# Mutations at a minibinder's interface with a Chlorobiaceae carrier domain

The binder covers a patch of loops and adjoining helical turns on its target, a carrier domain-containing protein from Chlorobiaceae. This surface mixes hydrophobic and acidic side chains with exposed backbone. The binder, 93 residues long, faces it with helices 2 and 3.

Target sequence: MASLSKDEIREQLLRYLDETFPLFDPEAPDDTPMTEHGVDSLGTTNIVVHLEQRYLIRIDDSEITRANLGSVGALANFLDAKLNA

Starting binder sequence: SREELFEALLSYALDFLEEVAGDILSEEEFEEVLDDVEEFLRRKIPFIERKYKRKAREYAEEGVDPEEAEERLEEFIKAAGEEAVAYELERNQ

Predicted structure:
């Protein structure tokens, strides 16, 4: 059981988003809003399901916020906190 | 070319919009969503072109058969056009 660094988490997120969302730009700044990548509310739901399955965690409805999930940087921070808390 | 890529994206987007919303939207609503999709695609085209070229390069480096690579790139174009429609339909909700 190896702990994941935030950099490793970020790289895993980039691969998933690039493969899953045709309009996602992995070269954009990490603070780019996910909406600018063309991710809608259904896309956000798909991200949540993916994170829960991939990392074996639970994401509460109250945690589904722009602050937690609204950019690559937000996602990486959120997931880092969830996995390394 | 970029113009050819844009035309393909818009063609897939139009086909998808007709399929999913053609019987639901009025003519005016349909035209408005289509205009929004076109504007979105024009803004995103430099990025979509970069991603297309990156994928094409990656397929070549992986030794993907040229016909298979062409199919995958066409599927990417289709998916991108359809995603633009899905995104704009939600915004016009």
């Amino acid at each position: 059981m190896a702990s994941l660094s935030k950099d490793e988490i970020r790289e895993q997120l980039l691969r998933y988003l690039d493969e899953t969302f045709p309009l996602f730009d992995p070269e954009a700044p990490d603070d780019t809003p996910m909406t600018e990548h063309g991710v809608d509310s259904l896309g956000t739901t798909n991200i949540v399901v993916h994170l829960e399955q991939r990392y074996l965690i639970r994401i509460d409805d109250s945690e589904i916020t722009r602050a937690n999930l609204g950019s690559v940087g937000a996602l990486a921070n959120f997931l880092d906190a969830k996995l390394n808390a | 070319s970029r113009e050819e890529l844009f035309e393909a994206l818009l063609s897939y987007a139009l086909d998808f919009l007709e399929e999913v919303a053609g019987d639901i939207l009025s003519e005016e609503e349909f035209e408005e969503v289509l205009d929004d999709v076109e504007e979105f695609l024009r803004r995103k085209i430099p990025f979509i072109e970069r991603k297309y070229k990156r994928k094409a390069r990656e397929y070549a480096e992986e030794g993907v058969d040229p016909e298979e690579a062409e199919e995958r790139l066409e599927e990417f174009i289709k998916a991108a056009g359809e995603e633009a429609v899905a995104y704009e339909l939600e915004r016009n909700q």

All structures and outcomes described here come from computation, not from measurement. Each variant is made from, and compared with, the best design so far, called the reference. The starting binder is the first reference.

## 1. Phe40→Leu/Ala80→Met

Relative to the reference, Phe40→Leu/Ala80→Met greatly lowers predicted affinity. Binder Phe40, on helix 2, rests against target Leu23, while Ala80, on helix 3, grazes target Pro22 and Leu23. The variant cannot be placed reliably on the target. Methionine may crowd the target loop, but its effect cannot be separated from the loss of the aromatic ring.

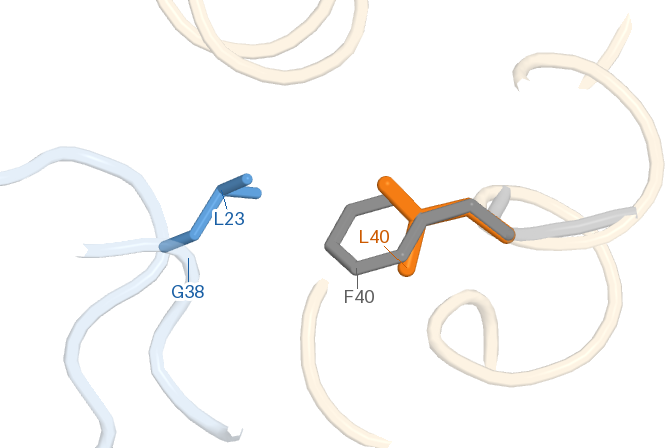
Phe40→Leu near target Leu23 and Gly38, with the variant laid onto the earlier pose (old side chain gray, new orange, target residues blue). Each close-up shows one of several predicted models, with close polar atoms joined by dashes; some don't hold up in repeat predictions, and the text doesn't count them.

## 2. Ala84→Glu

In this binder, Ala84→Glu has essentially no effect on predicted binding and is not retained. Either side chain at this helix 3 position only skims target Leu23, so the added carboxylate appears neither to find a partner nor to obstruct one.

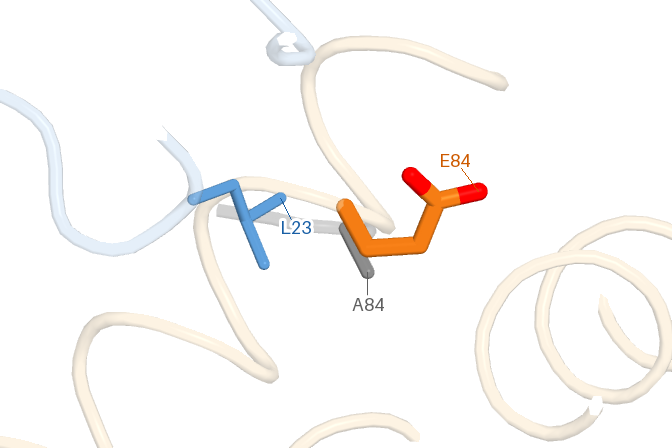
Ala84→Glu beside target Leu23.

## 3. Lys44→Glu/Ala79→Pro

The expected effect of Lys44→Glu/Ala79→Pro is weaker binding. In the reference, Lys44 hydrogen-bonds to the backbone of target Glu36, and Ala79 contacts target Pro22. No dependable pose emerges for the variant. Glutamate cannot replace lysine as a hydrogen-bond donor, and proline could distort helix 3, so either may be responsible.

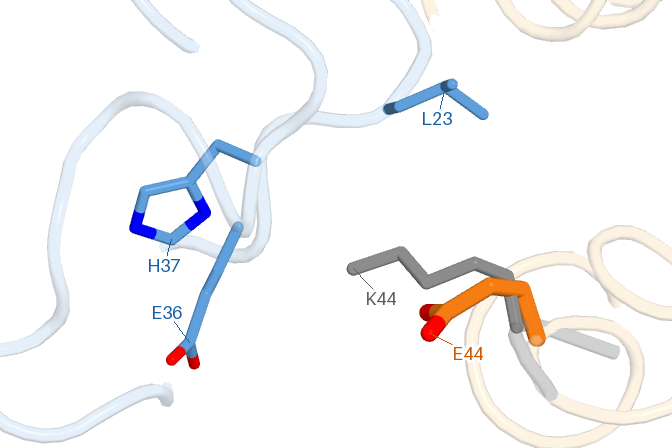
Lys44→Glu with target Leu23, Glu36 and His37.

## 4. Phe47→Met/Glu83→Arg

With Phe47→Met/Glu83→Arg, modelled binding improves, and this variant becomes the reference. On helix 2, Met47 preserves the contacts of phenylalanine with target Leu23, Phe24 and Asp25. On helix 3, Glu83 holds a negative charge close to target Asp40, whereas Arg83 forms a salt bridge with it, keeping contact with target Leu23 but not Pro22. Relief of repulsion is a plausible cause, although neither mutation is tested alone.

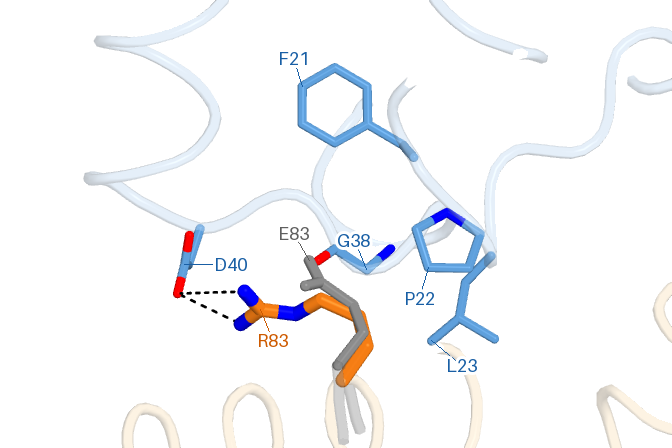
Glu83→Arg among target Phe21, Pro22, Leu23, Gly38 and Asp40.

## 5. Arg54→Tyr/Glu90→Asp

Against the new reference, Arg54→Tyr/Glu90→Asp lowers computed affinity. Binder Arg54, on helix 2, pairs with target Asp18, but tyrosine finds no lasting contact. Binder Lys51 also loses its hydrogen bond to the backbone of that aspartate. On helix 3, Asp90 behaves much like glutamate, lying near the like charge of target Asp40 and bonding to target Ser41. The losses around target Asp18 therefore seem the likelier cause.

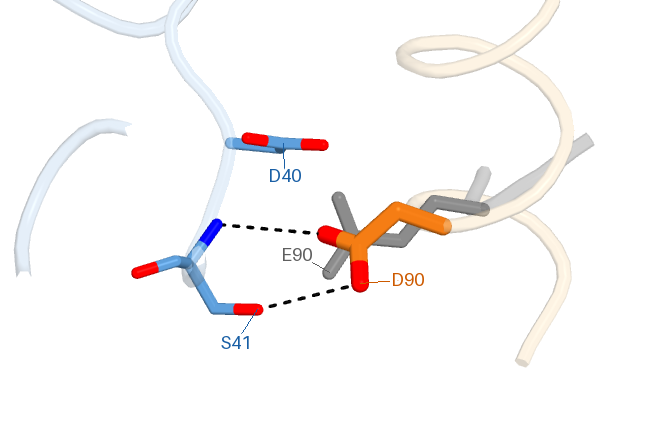
Glu90→Asp next to target Asp40 and Ser41.

## 6. Tyr87→Phe

Introducing Tyr87→Phe improves predicted binding, and the mutation is carried forward. On helix 3, Tyr87 lies against target Thr35 and Gly38 and hydrogen-bonds to the Thr35 backbone. Phenylalanine gives up that bond but extends the packing to target Val39, while binder Lys44 gains a bond to the backbone of target Leu23. The fit of the ring apparently matters more than the hydroxyl.

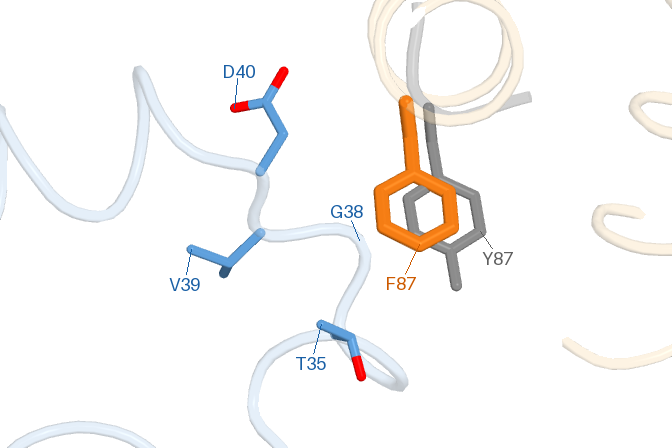
Tyr87→Phe with target Thr35, Gly38, Val39 and Asp40.

## 7. Glu90→Arg

Glu90→Arg is expected to weaken binding. Arginine replaces the like-charge pairing with target Asp40 by a salt bridge and still hydrogen-bonds to target Ser41, though no longer to its backbone. That backbone bond may outweigh the better charge match, but the contacts do not settle the question.

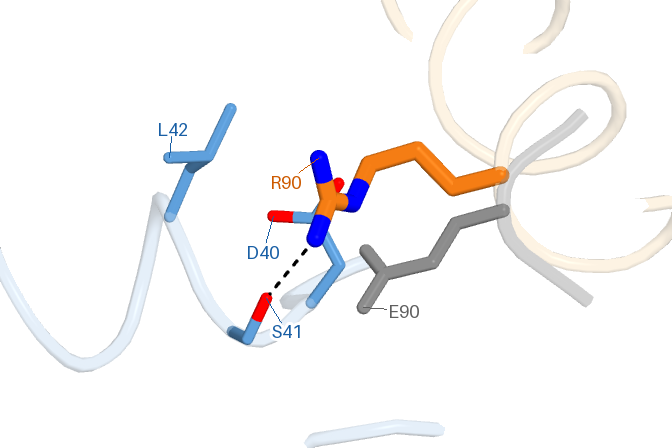
Glu90→Arg beside target Asp40, Ser41 and Leu42.

## 8. Ala80→Trp

With Ala80→Trp, modelled binding deteriorates sharply. Binder Ala80 makes only glancing contact with target Pro22 and Leu23, and the variant has no trustworthy bound arrangement. There is probably too little room for an indole between helix 3 and this loop, consistent with the earlier variant containing Met80.

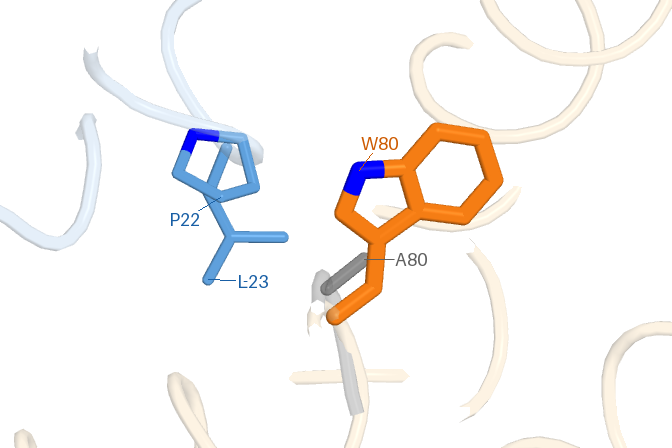
Ala80→Trp near target Pro22 and Leu23.

## 9. Lys51→Tyr

Compared with the reference, Lys51→Tyr greatly reduces predicted affinity. From helix 2, Lys51 forms a salt bridge with target Asp18 and hydrogen-bonds to the backbone of target Asp18, Phe21, Pro22 and Phe24. Tyrosine merely leans on target Phe21 and Pro22, and the pose shifts. Binder Arg50 trades target Asp25 and Glu27 for Asp18, binder Arg54 reaches the backbone of target Asp18 and Glu19, and binder Met47 leaves target Leu23. The lysine ammonium group seems to anchor the loop by gathering its carbonyls, which a phenol cannot do.

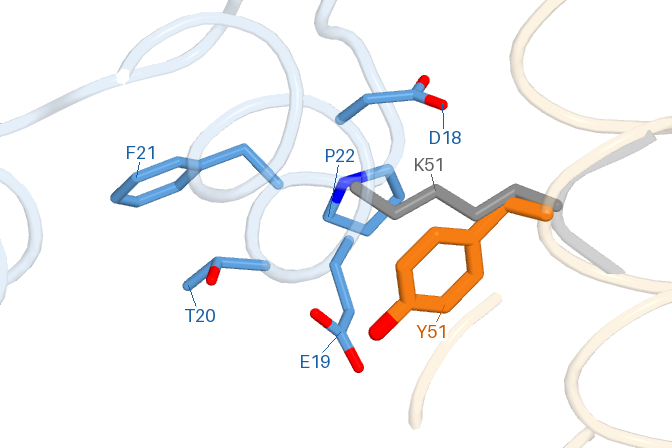
Lys51→Tyr with target Asp18 through Pro22, the old binder laid onto the new pose.

## 10. Arg83→Gln

In this binder, Arg83→Gln greatly improves predicted binding, and the variant becomes the reference. Glutamine forgoes the salt bridge with target Asp40, but contacts target Phe21 as well as Leu23 and hydrogen-bonds to the backbone of target Leu23, His37 and Gly38. Binder Phe40 and Phe87 also gain contact with target Gly38 and Asp40, respectively. An amide, able both to donate and to accept hydrogen bonds, appears to suit this exposed backbone better than either charged side chain.

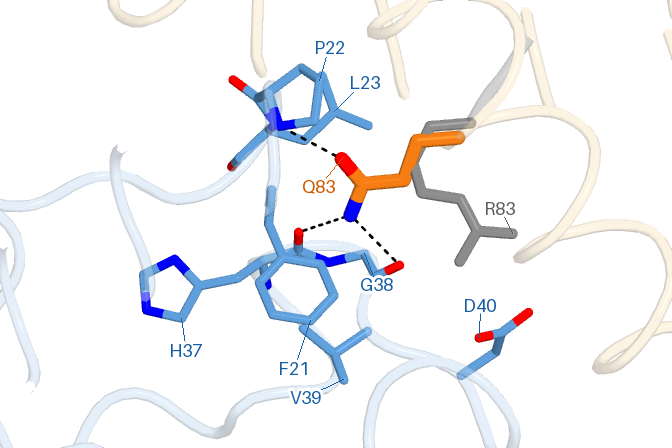
Arg83→Gln with target Phe21 through Leu23 and His37 through Asp40.

## 11. Ile48→Glu/Phe87→Met

The predicted effect of Ile48→Glu/Phe87→Met is weaker binding. On helix 2, Glu48 still meets target Leu23 but brings a charge to a hydrophobic contact. Binder Met87 retains target Gly38 and loses Thr35, Val39 and Asp40. The binder's Arg50 salt bridge to target Asp25 and Lys51 bond to the target Asp18 backbone also disappear. Both mutations may contribute.

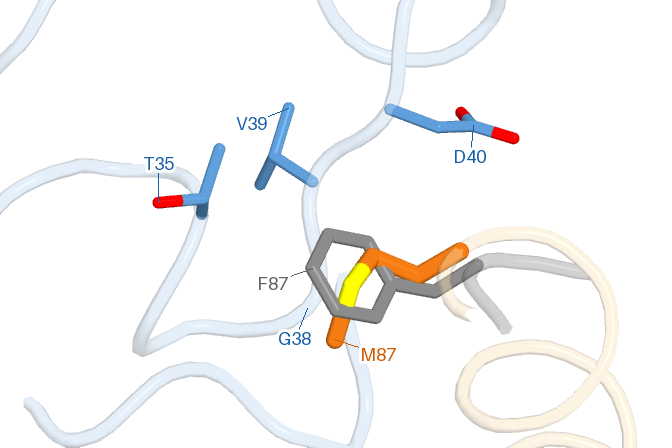
Phe87→Met with target Thr35, Gly38, Val39 and Asp40.

## 12. Phe87→Arg

With Phe87→Arg, computed binding falls below that of the reference. Arginine bonds to the backbone of target Thr35, and both it and binder Arg43 form salt bridges with target Glu36. However, its packing shrinks to target Gly38, binder Phe40 leaves that glycine, and binder Lys44 no longer lies against target Leu23. The new polar contacts seem not to repay the loss of a broad aromatic face.

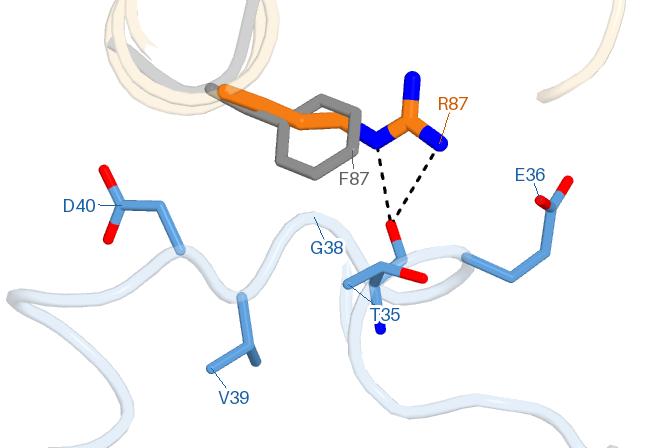
Phe87→Arg near target Thr35, Glu36 and Gly38 through Asp40.

## 13. Arg50→Leu

Arg50→Leu keeps predicted affinity near the reference level and is not adopted. On helix 2, Arg50 forms salt bridges with target Asp25 and Glu27, whereas leucine has no persistent partner. These bridges apparently add little, as is common for ion pairs that compete with water.

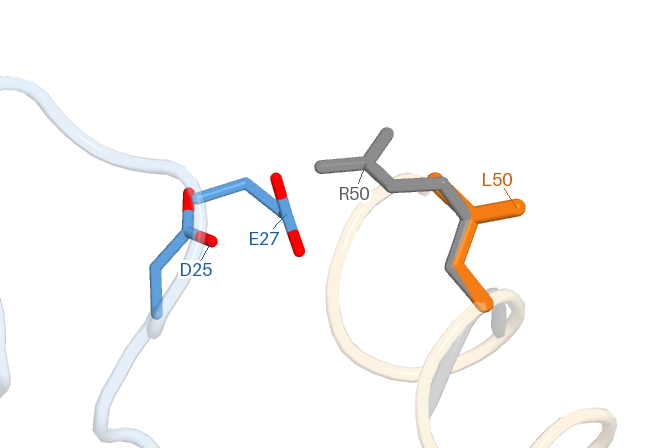
Arg50→Leu beside target Asp25 and Glu27.

## 14. Phe40→Arg/Phe87→Ile

Introducing Phe40→Arg/Phe87→Ile impairs modelled binding. Binder Phe40 covers target Leu23 and Gly38, while arginine only brushes target Thr35 and Glu36. Binder Ile87 keeps target Gly38 and Asp40 but loses Thr35 and Val39. Although binder Arg43 gains a salt bridge with target Glu36, binder Gln83 loses its contact with target Phe21 and its bond to the Leu23 backbone. Removing both rings plausibly loosens the neighboring contacts.

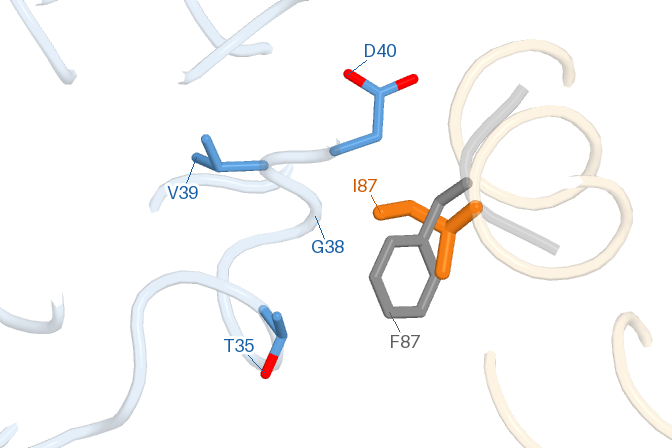
Phe87→Ile with target Thr35, Gly38, Val39 and Asp40.

## 15. Ala80→Trp

Ala80→Trp, now in the Gln83 background, is again expected to make binding much weaker. Binder Ala80 here sits directly against target Leu23, and the tryptophan variant once more lacks a reliable pose. The repetition supports a size limit at this position.

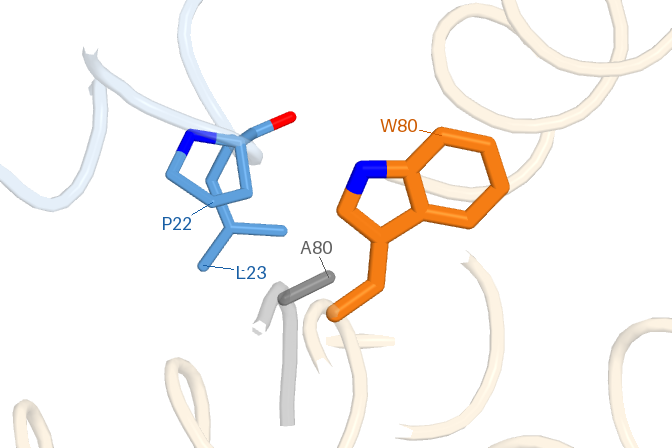
Ala80→Trp beside target Pro22 and Leu23.

## 16. Phe76→Leu/Ala84→Gln

With Phe76→Leu/Ala84→Gln, predicted binding deteriorates severely. On helix 3, Leu76 still contacts target Pro22, and Gln84 meets target Leu23 more fully than alanine does. Binder Lys55 gains a salt bridge with target Asp18, but binder Phe40 leaves target Gly38, and binder Lys44 loses both its packing and its backbone bond with target Leu23. These changes do not clearly explain so large a drop or assign it to either mutation.

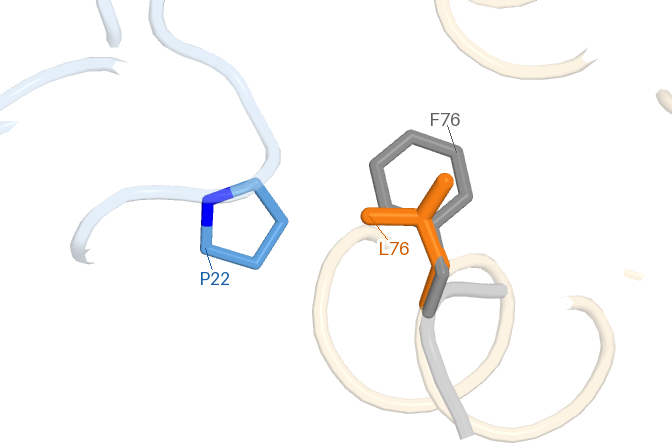
Phe76→Leu next to target Pro22.

## 17. Arg54→Trp/Gln83→Tyr

Relative to the reference, Arg54→Trp/Gln83→Tyr greatly lowers computed affinity. Tryptophan replaces the salt bridge to target Asp18 with a marginal contact. Binder Tyr83 lies against target Phe21, Pro22 and Leu23, but bonds to the target backbone only at Gly38. Binder Phe40 and Lys44 lose the same contacts as in variant 16. Lost polar interactions at both mutated sites probably contribute.

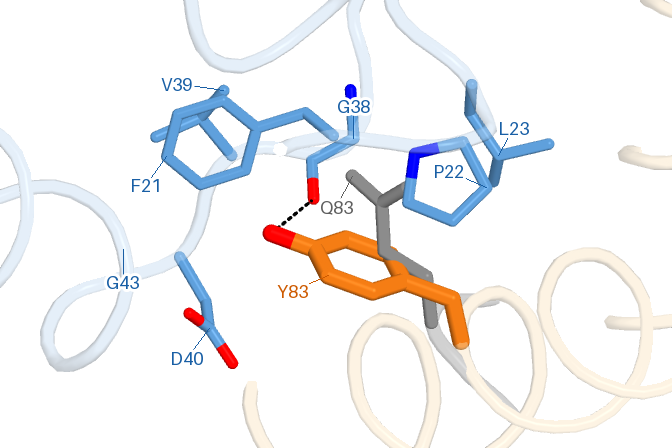
Gln83→Tyr with target Phe21 through Leu23, Gly38 through Asp40, and Gly43.

## 18. Met47→Asn/Lys51→Ile

In this binder, Met47→Asn/Lys51→Ile strongly impairs predicted binding. Binder Met47 spans target Leu23, Phe24 and Asp25, whereas the shorter, polar asparagine scarcely reaches the aspartate. Binder Ile51 contacts target Asp25 but cannot reproduce the salt bridge or backbone bonds of lysine. Binder Lys44 also exchanges target Leu23 for a salt bridge with target Glu36. The result fits an anchoring role for Lys51, although Asn47 may add to the loss.

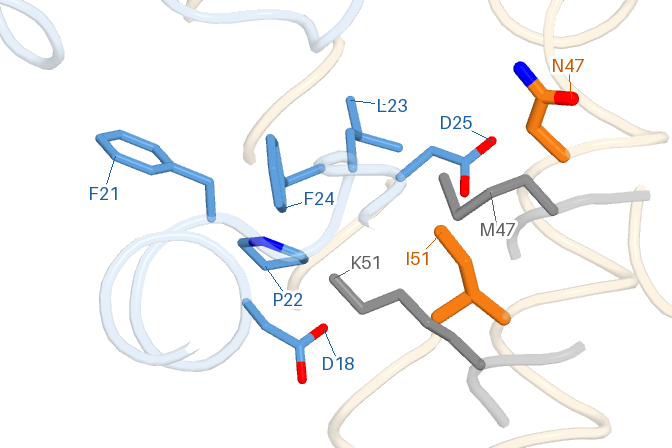
Met47→Asn/Lys51→Ile with target Asp18 and Phe21 through Asp25.

## Final design

The best design is variant 10, which carries Phe47→Met/Glu83→Gln/Tyr87→Phe relative to the starting binder and is predicted to bind far better. Its interface is modelled with confidence.

Final binder sequence: SREELFEALLSYALDFLEEVAGDILSEEEFEEVLDDVEEFLRRKIPMIERKYKRKAREYAEEGVDPEEAEERLEEFIKAAGEQAVAFELERNQ

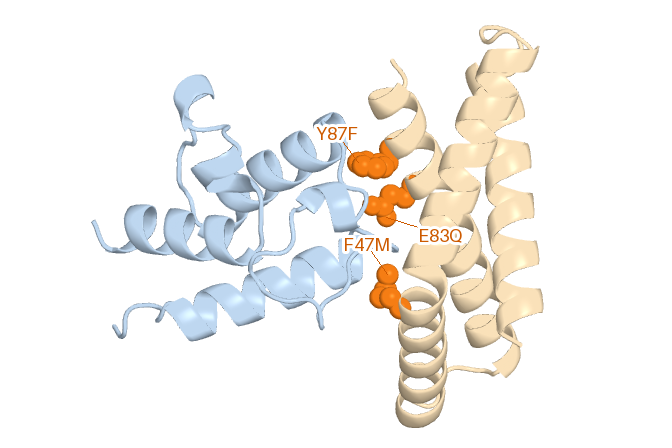
The whole final complex, with the target pale blue, the binder pale orange and side chains that differ from the start as orange spheres.

## What this target wants from a binder

The predictions favor side chains that hydrogen-bond to the target's exposed backbone. The clearest cases are binder Lys51, which engages target Asp18, Phe21, Pro22 and Phe24, and binder Gln83, which links target Leu23 to His37 and Gly38.

Around these, the models favor hydrophobic coverage. Binder Phe87 lies over target Thr35 and Gly38 through Asp40, and is preferred to tyrosine or arginine. Binder Phe40, Met47, Ile48, Phe76 and Ala79 surround target Pro22 and Leu23, with polar support from binder Lys44 and Arg54, although all of these are probed only in paired mutations. Binder position 80 is best kept small.

The predictions argue against bulk at binder position 80, replacement of Lys51, and trading packing or backbone bonds for salt bridges. Although the target surface is acidic, arginine fares worse than glutamine at binder position 83, phenylalanine at 87 and even glutamate at 90, and it appears dispensable at 50.